Q: What is the target, and where is the site?

A: It is an Ig-like C2-type domain of human macrophage colony-stimulating factor 1 receptor. The site spans several strands and their adjoining loops.

Q: The target sequence is: PWNVLAQEVVVFEDQDALLPCLLTDPVLEAGVSLVRVRGRPLMRHTNYSFSPWHGFTIHRAKFIQSQDYQCSALMGGRKVMSISIRLKVQK

The starting antibody Fv is: VH: EVQLVQSGAEVKKPGASVKVSCKASGYTFNSYDMHWVRQAPGQGLEWIGGIILLFGVAKYRRKFQGRVTMTADTSTSTVYMELSSLRSEDTAVYYCTRGSIYHSLHGFDYWGQGTLVTVSS VL: DVQVTQSPSSLSASVGDRVTITCRSSQSLTFSNGFNYLSWYLHKPGKAPQLLIYGASSRASGVPDRFSGSGSGTDFTLTISSLQPEDFATYYCLQNYSLEYTFGQGTKVEIK

Modelled complex:
Amino acid sequence: PWNVLAQEVVVFEDQDALLPCLLTDPVLEAGVSLVRVRGRPLMRHTNYSFSPWHGFTIHRAKFIQSQDYQCSALMGGRKVMSISIRLKVQK
Amino acid sequence: EVQLVQSGAEVKKPGASVKVSCKASGYTFNSYDMHWVRQAPGQGLEWIGGIILLFGVAKYRRKFQGRVTMTADTSTSTVYMELSSLRSEDTAVYYCTRGSIYHSLHGFDYWGQGTLVTVSS
Amino acid sequence: DVQVTQSPSSLSASVGDRVTITCRSSQSLTFSNGFNYLSWYLHKPGKAPQLLIYGASSRASGVPDRFSGSGSGTDFTLTISSLQPEDFATYYCLQNYSLEYTFGQGTKVEIK
């Protein structure tokens, strides 16, 4: 249920980073999360928000958050993952 | 200073279409969505839909799907809403309002002045 | 569909009164990081709506301190600590978490 509008996002440190994974099914807007590729959880204290219109935004991105991410939604009790989005944060 | 300036009032017959414009100034046009909200006489505010200007993607409230089209002309910083197959129930003041593309928590912070659309036989 | 319902639908009050308006959502509007996707608007006939509160509790630029918002989950409150003559208007909450944004039905604040 994910429409990924860009697979690479480049920002400077301390800018907000939009990871543009849009929901295509309004039933799925609850139970969404952002994860790192290979199932790793986000770093502790990652400040982010979600809009079904825009996807996930990592607020004031730091260089150490330069990683590959996937958008996750619950569908019938199972996680449905987007394709990967690479975030590059430049100093 | 942010401004959203809408086109003037319209009088239409049932079955016709109306196209309302909203010209934005004072900010980076593509950094925001544009939404449309209406208020019929004696009724509350009703969200119609919006367009993500950066990607050219529009989404509409289901009740308007098939009758509404939202488009943009980036060269003039103008968004348009066209509503077809008009009925008397579509008589309302139509507002454009902007939403943040990066931080949707900020709500609709600036609004156009409104455009009265009257549908009468 | 996410429904939001305001209470009361209308009220009569005098200048100086404390006014409380509630907004209840059919599902939680709180994201896992604590962000609340609820905003409050003031609307007077013949004028454009005006944003008062966003994120449930943050006052928009230029909005007087007498307006405050609170709540999380499904229950949210707008409070006007001391009603002024210019505050007689209709107030709306808006949820903007789901794909279809929805306004509450409105609360009309009238002069007693």

How should I read the results?

A: All structures and outcomes are computed, not measured by experiment. Numbering runs sequentially along each chain, and residues without a heavy-chain or light-chain label are the target's.

Q: Light-chain L99, in CDR-L3, rests against P26 and P52, and its backbone hydrogen-bonds to W53. Would L99I disrupt binding?

A: No, it slightly enhances predicted binding and is carried forward. Isoleucine keeps those contacts and adds L23, so its branching may suit this nonpolar patch.

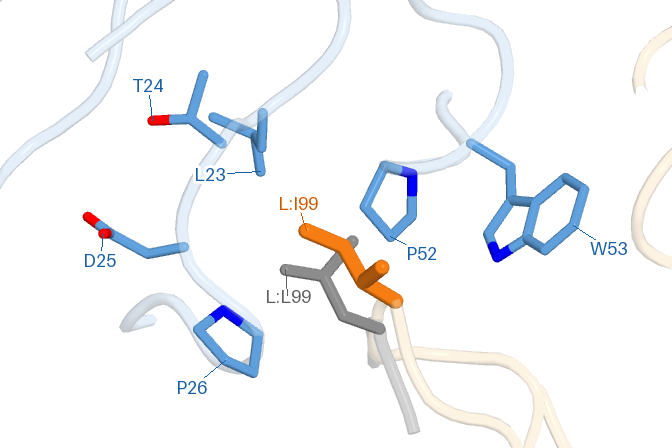
Light-chain L99I is shown near L23, P26, P52 and W53, with the old side chain gray, the new orange and target residues blue. In every panel, a dashed line is a polar contact in that particular model; only those that persist from model to model count as bonds in the text.

Q: Light-chain N33, in CDR-L1, hydrogen-bonds to the Y48 backbone. Does the binder attach better after N33W?

A: No, it is predicted to attach less well than the best design so far. Tryptophan lies along H45, T46 and N47 and bonds to the T46 backbone instead, apparently a poor trade in this setting.

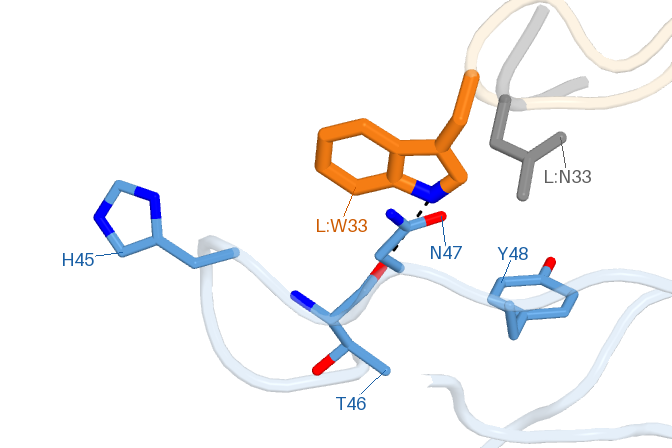
Light-chain N33W is shown near H45, T46, N47 and Y48, with the old binder overlaid on the new pose.

Q: In CDR-H3, heavy-chain Y102 contacts D16, L18 and T57, and heavy-chain S104 grazes S51 and H54. Light-chain F35 touches S49. Does combining heavy-chain Y102L and S104P with light-chain N33W and F35Y cost anything?

A: No cost; predicted binding holds, but the mutant is not kept. Proline meets S51, tryptophan meets Y48 and tyrosine hydrogen-bonds to N47, while leucine makes only faint contact. Gains and losses may cancel.

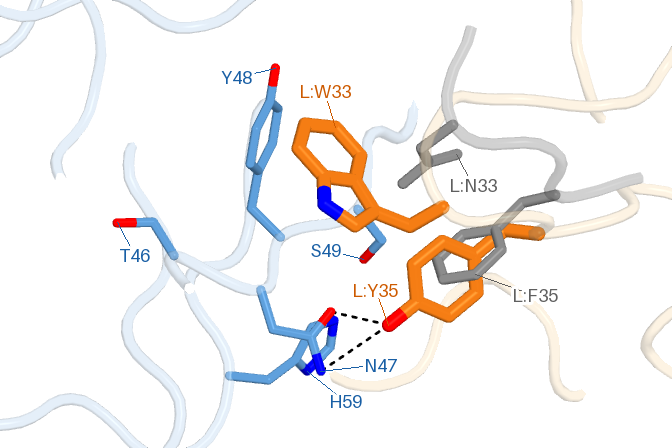
Light-chain F35Y and N33W are shown near N47, Y48 and S49.

Q: Heavy-chain F55 covers L5 and P20, and light-chain Y101 touches W53, to which light-chain I99 bonds. How do heavy-chain F55M and Y102R with light-chain I99Y and Y101V rate for affinity?

A: Strongly negative, by prediction. No reliable pose emerges, so contacts cannot explain the drop or single out an edit.

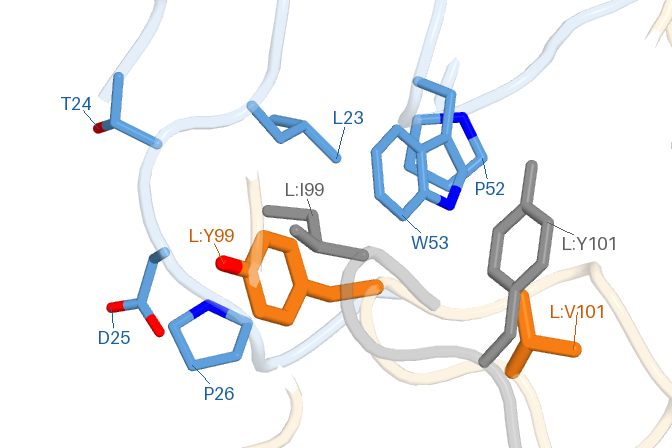
Light-chain I99Y and Y101V are shown near P26, P52 and W53.

Q: Light-chain G34 has no steady contact, while its neighbor touches S49. Would light-chain G34R, F35Y and I99L with heavy-chain Y102A disrupt binding?

A: No, modelled binding looks undisturbed, and the best design so far stands. Arginine and tyrosine both hydrogen-bond to N47, and leucine exchanges L23 for D25. Alanine gives up the packing around L18 but bonds to H54 through its backbone. The new bonds may offset the missing ring.

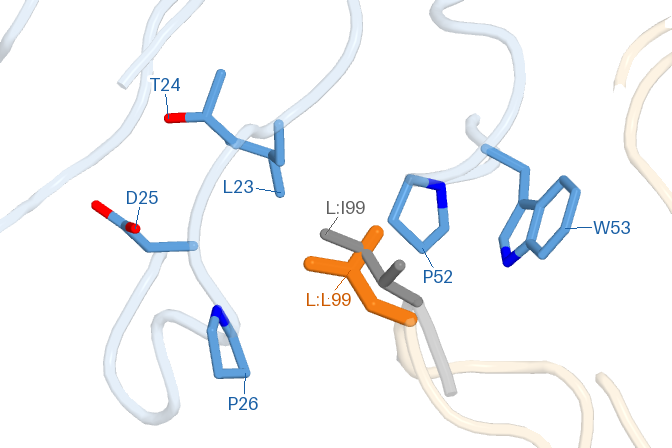
Light-chain I99L is shown near L23, D25, P26 and P52.

Q: Does the binder attach better with light-chain F35Y alone, beside S49?

A: No, it is expected to attach about as before, so the edit is set aside. Tyrosine still rests on S49 and forms no N47 bond here, apparently acting much like phenylalanine.

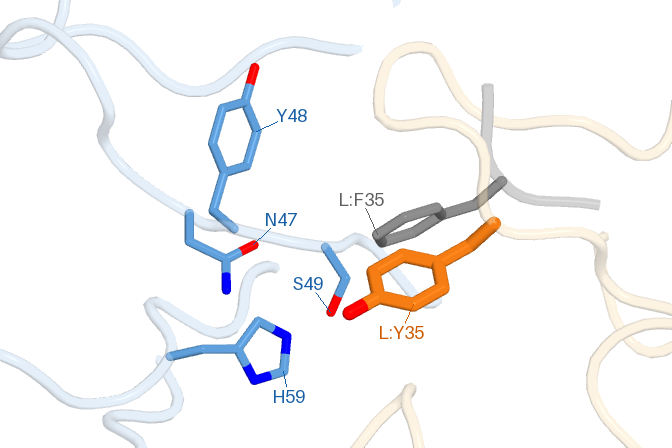
Light-chain F35Y is shown near N47, Y48, S49 and H59.

Q: Heavy-chain L54, in CDR-H2, makes no lasting target contact. Does L54W cost us anything?

A: No cost is predicted, and no gain worth keeping. Tryptophan also fails to engage the target, which probably explains why its bulk matters little.

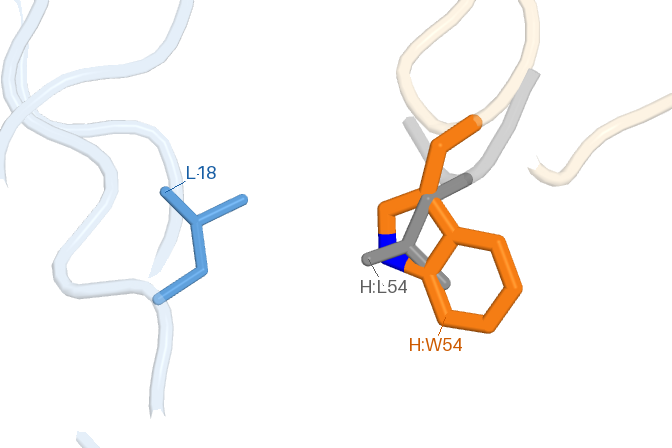
Heavy-chain L54W is shown with L18.

Q: Heavy-chain L105 lacks steady contact, light-chain N33 bonds to Y48, and light-chain I99 reaches L23. Rate heavy-chain L105S with light-chain N33W, F35Y and I99L for affinity.

A: Slightly positive in the predictions, and all four are carried forward. Tryptophan covers H45 through N47 and bonds to the T46 backbone. Tyrosine bonds to N47 and touches Y48, S49 and H59. The restored leucine meets D25, and serine has no stable partner. Since neither aromatic edit helps alone, they may cooperate, but this mutant does not isolate them.

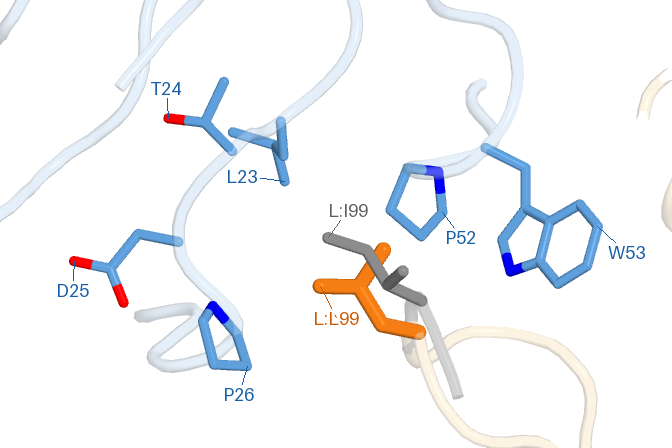
Light-chain I99L is shown near D25, P26, P52 and W53.

Q: Heavy-chain D33, I52 and K59 all touch W53, and the aspartate hydrogen-bonds to H54. Light-chain W33 lies along T46. Would heavy-chain D33S, I52V and K59L with light-chain W33Q disrupt binding?

A: Yes, predicted binding is severely disrupted. Trimming several side chains around W53 is a plausible cause, but there is no trustworthy pose to check.

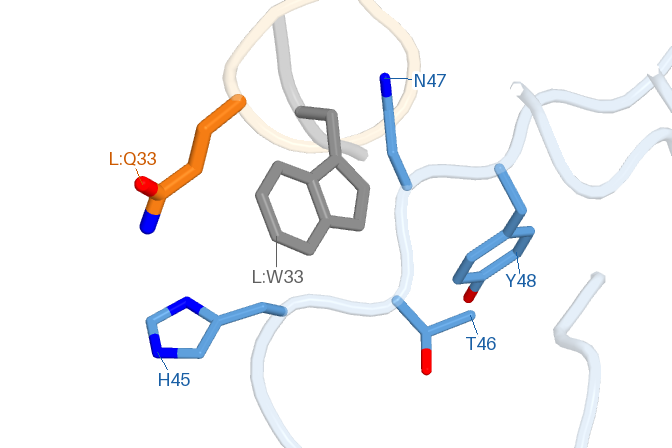
Light-chain W33Q is shown near H45, T46, N47 and Y48.

Q: Light-chain F31 contacts Y48, S49, F50 and F56, and heavy-chain Y102 now meets D16 and L18. Does the binder attach better after heavy-chain D33E and Y102G with light-chain F31L and W33N?

A: No, it is predicted to attach far less well. Glutamate loses the H54 bond, and leucine retains only F50. Glycine's backbone bonds to S49 and T57, and asparagine regains the Y48 bond, but these apparently cannot make up for the losses.

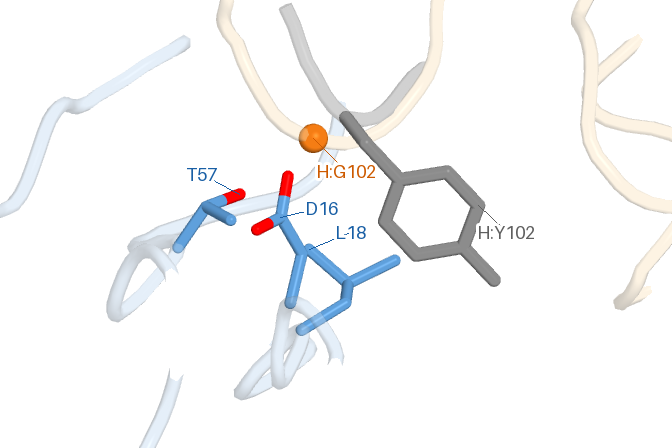
Heavy-chain Y102G is shown near D16, L18 and T57.

Q: Heavy-chain M34, V57 and G99 have no stable target contacts. Do heavy-chain M34I, V57K, G99L and Y102L together cost any binding?

A: No, the mutant gains predicted binding and becomes the best design so far. Lysine lies against L5, heavy-chain L99 brushes H54, heavy-chain L102 keeps D16 and L18, and isoleucine makes no steady contact. Added packing may help, though no single edit can take the credit.

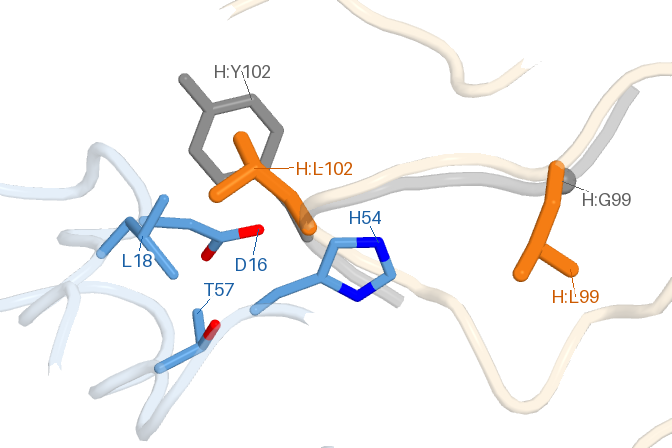
Heavy-chain Y102L and G99L are shown near D16, L18, H54 and T57.

Q: Heavy-chain I52 touches W53. Light-chain S32 grazes Y48, light-chain S98 grazes P52 and W53, and light-chain Q27 has no steady partner. Rate heavy-chain I52L with light-chain Q27N, S32W and S98W.

A: Negative for predicted affinity. Leucine shifts from W53 to H54, and light-chain W98 reaches V27, L28 and E29, while the other two add nothing. Light-chain F31 loses F56 and light-chain L99 loses P26, suggesting that new contacts come at the expense of the existing fit.

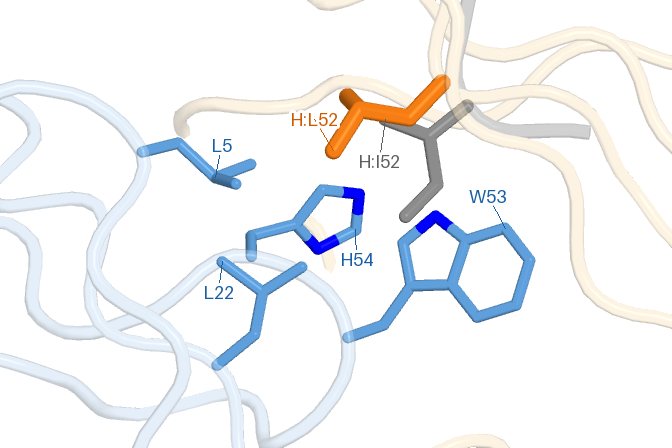
Heavy-chain I52L is shown near L5, L22, W53 and H54.

Q: Heavy-chain D33, I101 and, faintly, L99 meet H54, while heavy-chain K57 meets L5. Would heavy-chain D33H, K57M, L99S and I101N disrupt binding?

A: Yes, computed binding falls sharply. Histidine touches W53, methionine moves to L22, and serine loses contact. Histidine and the asparagine backbone both hydrogen-bond to H54, so the trouble may be lost packing there or the missing negative charge.

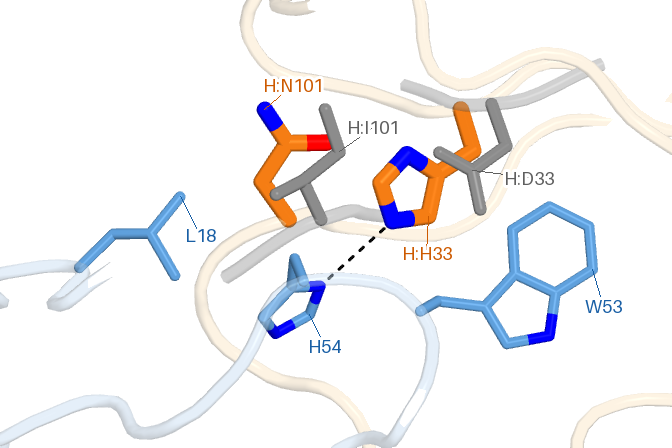
Heavy-chain D33H and I101N are shown near L18, W53 and H54.

Q: Light-chain F31 now nestles among V32, Y48, S49, F50 and F56. Does the binder attach better after F31V?

A: No, it is predicted to attach less well. Valine only skims F50 and is probably too short to fill this largely aromatic patch.

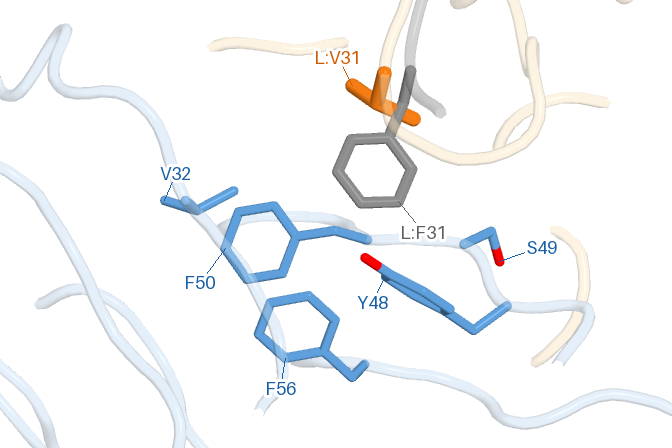
Light-chain F31V is shown near V32, Y48, S49, F50 and F56.

Q: Which design is best overall?

A: It carries heavy-chain M34I, V57K, G99L, Y102L and L105S with light-chain N33W and F35Y. Its predicted binding is far better than the starting design's, with moderate confidence in the interface.

Its sequence is: VH: EVQLVQSGAEVKKPGASVKVSCKASGYTFNSYDIHWVRQAPGQGLEWIGGIILLFGKAKYRRKFQGRVTMTADTSTSTVYMELSSLRSEDTAVYYCTRLSILHSSHGFDYWGQGTLVTVSS VL: DVQVTQSPSSLSASVGDRVTITCRSSQSLTFSWGYNYLSWYLHKPGKAPQLLIYGASSRASGVPDRFSGSGSGTDFTLTISSLQPEDFATYYCLQNYSLEYTFGQGTKVEIK

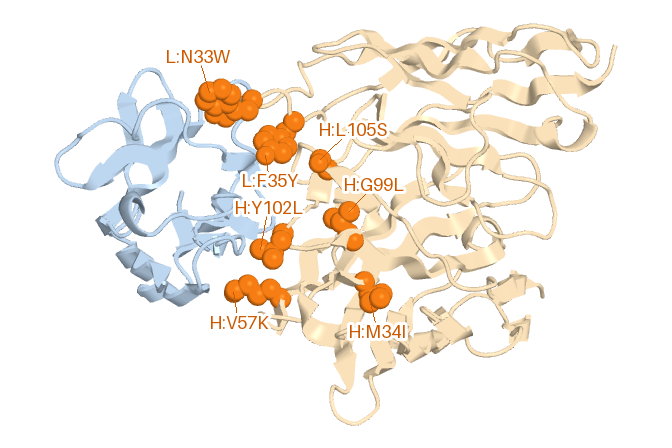
The final complex is shown with the target pale blue, the binder pale orange and changed side chains as orange spheres.

Q: What does this target want from a binder?

A: The predictions favor enclosing W53 with heavy-chain H35, W47, I52 and K59 and light-chain Y101, with leucine or isoleucine at light-chain 99 beside P26 and P52. At H54 they favor the short, acidic heavy-chain D33 and nonpolar heavy-chain I101, while heavy-chain F55, K57 and L102 cover the L5 and L18 region. Most of that support comes from contacts and combined edits.

In CDR-L1 they favor an aromatic ring at light-chain 31, and light-chain W33 accompanied by Y35 around N47. They argue against adding that tryptophan alone, shrinking light-chain F31, or replacing several of the residues gripping W53 and H54 at once.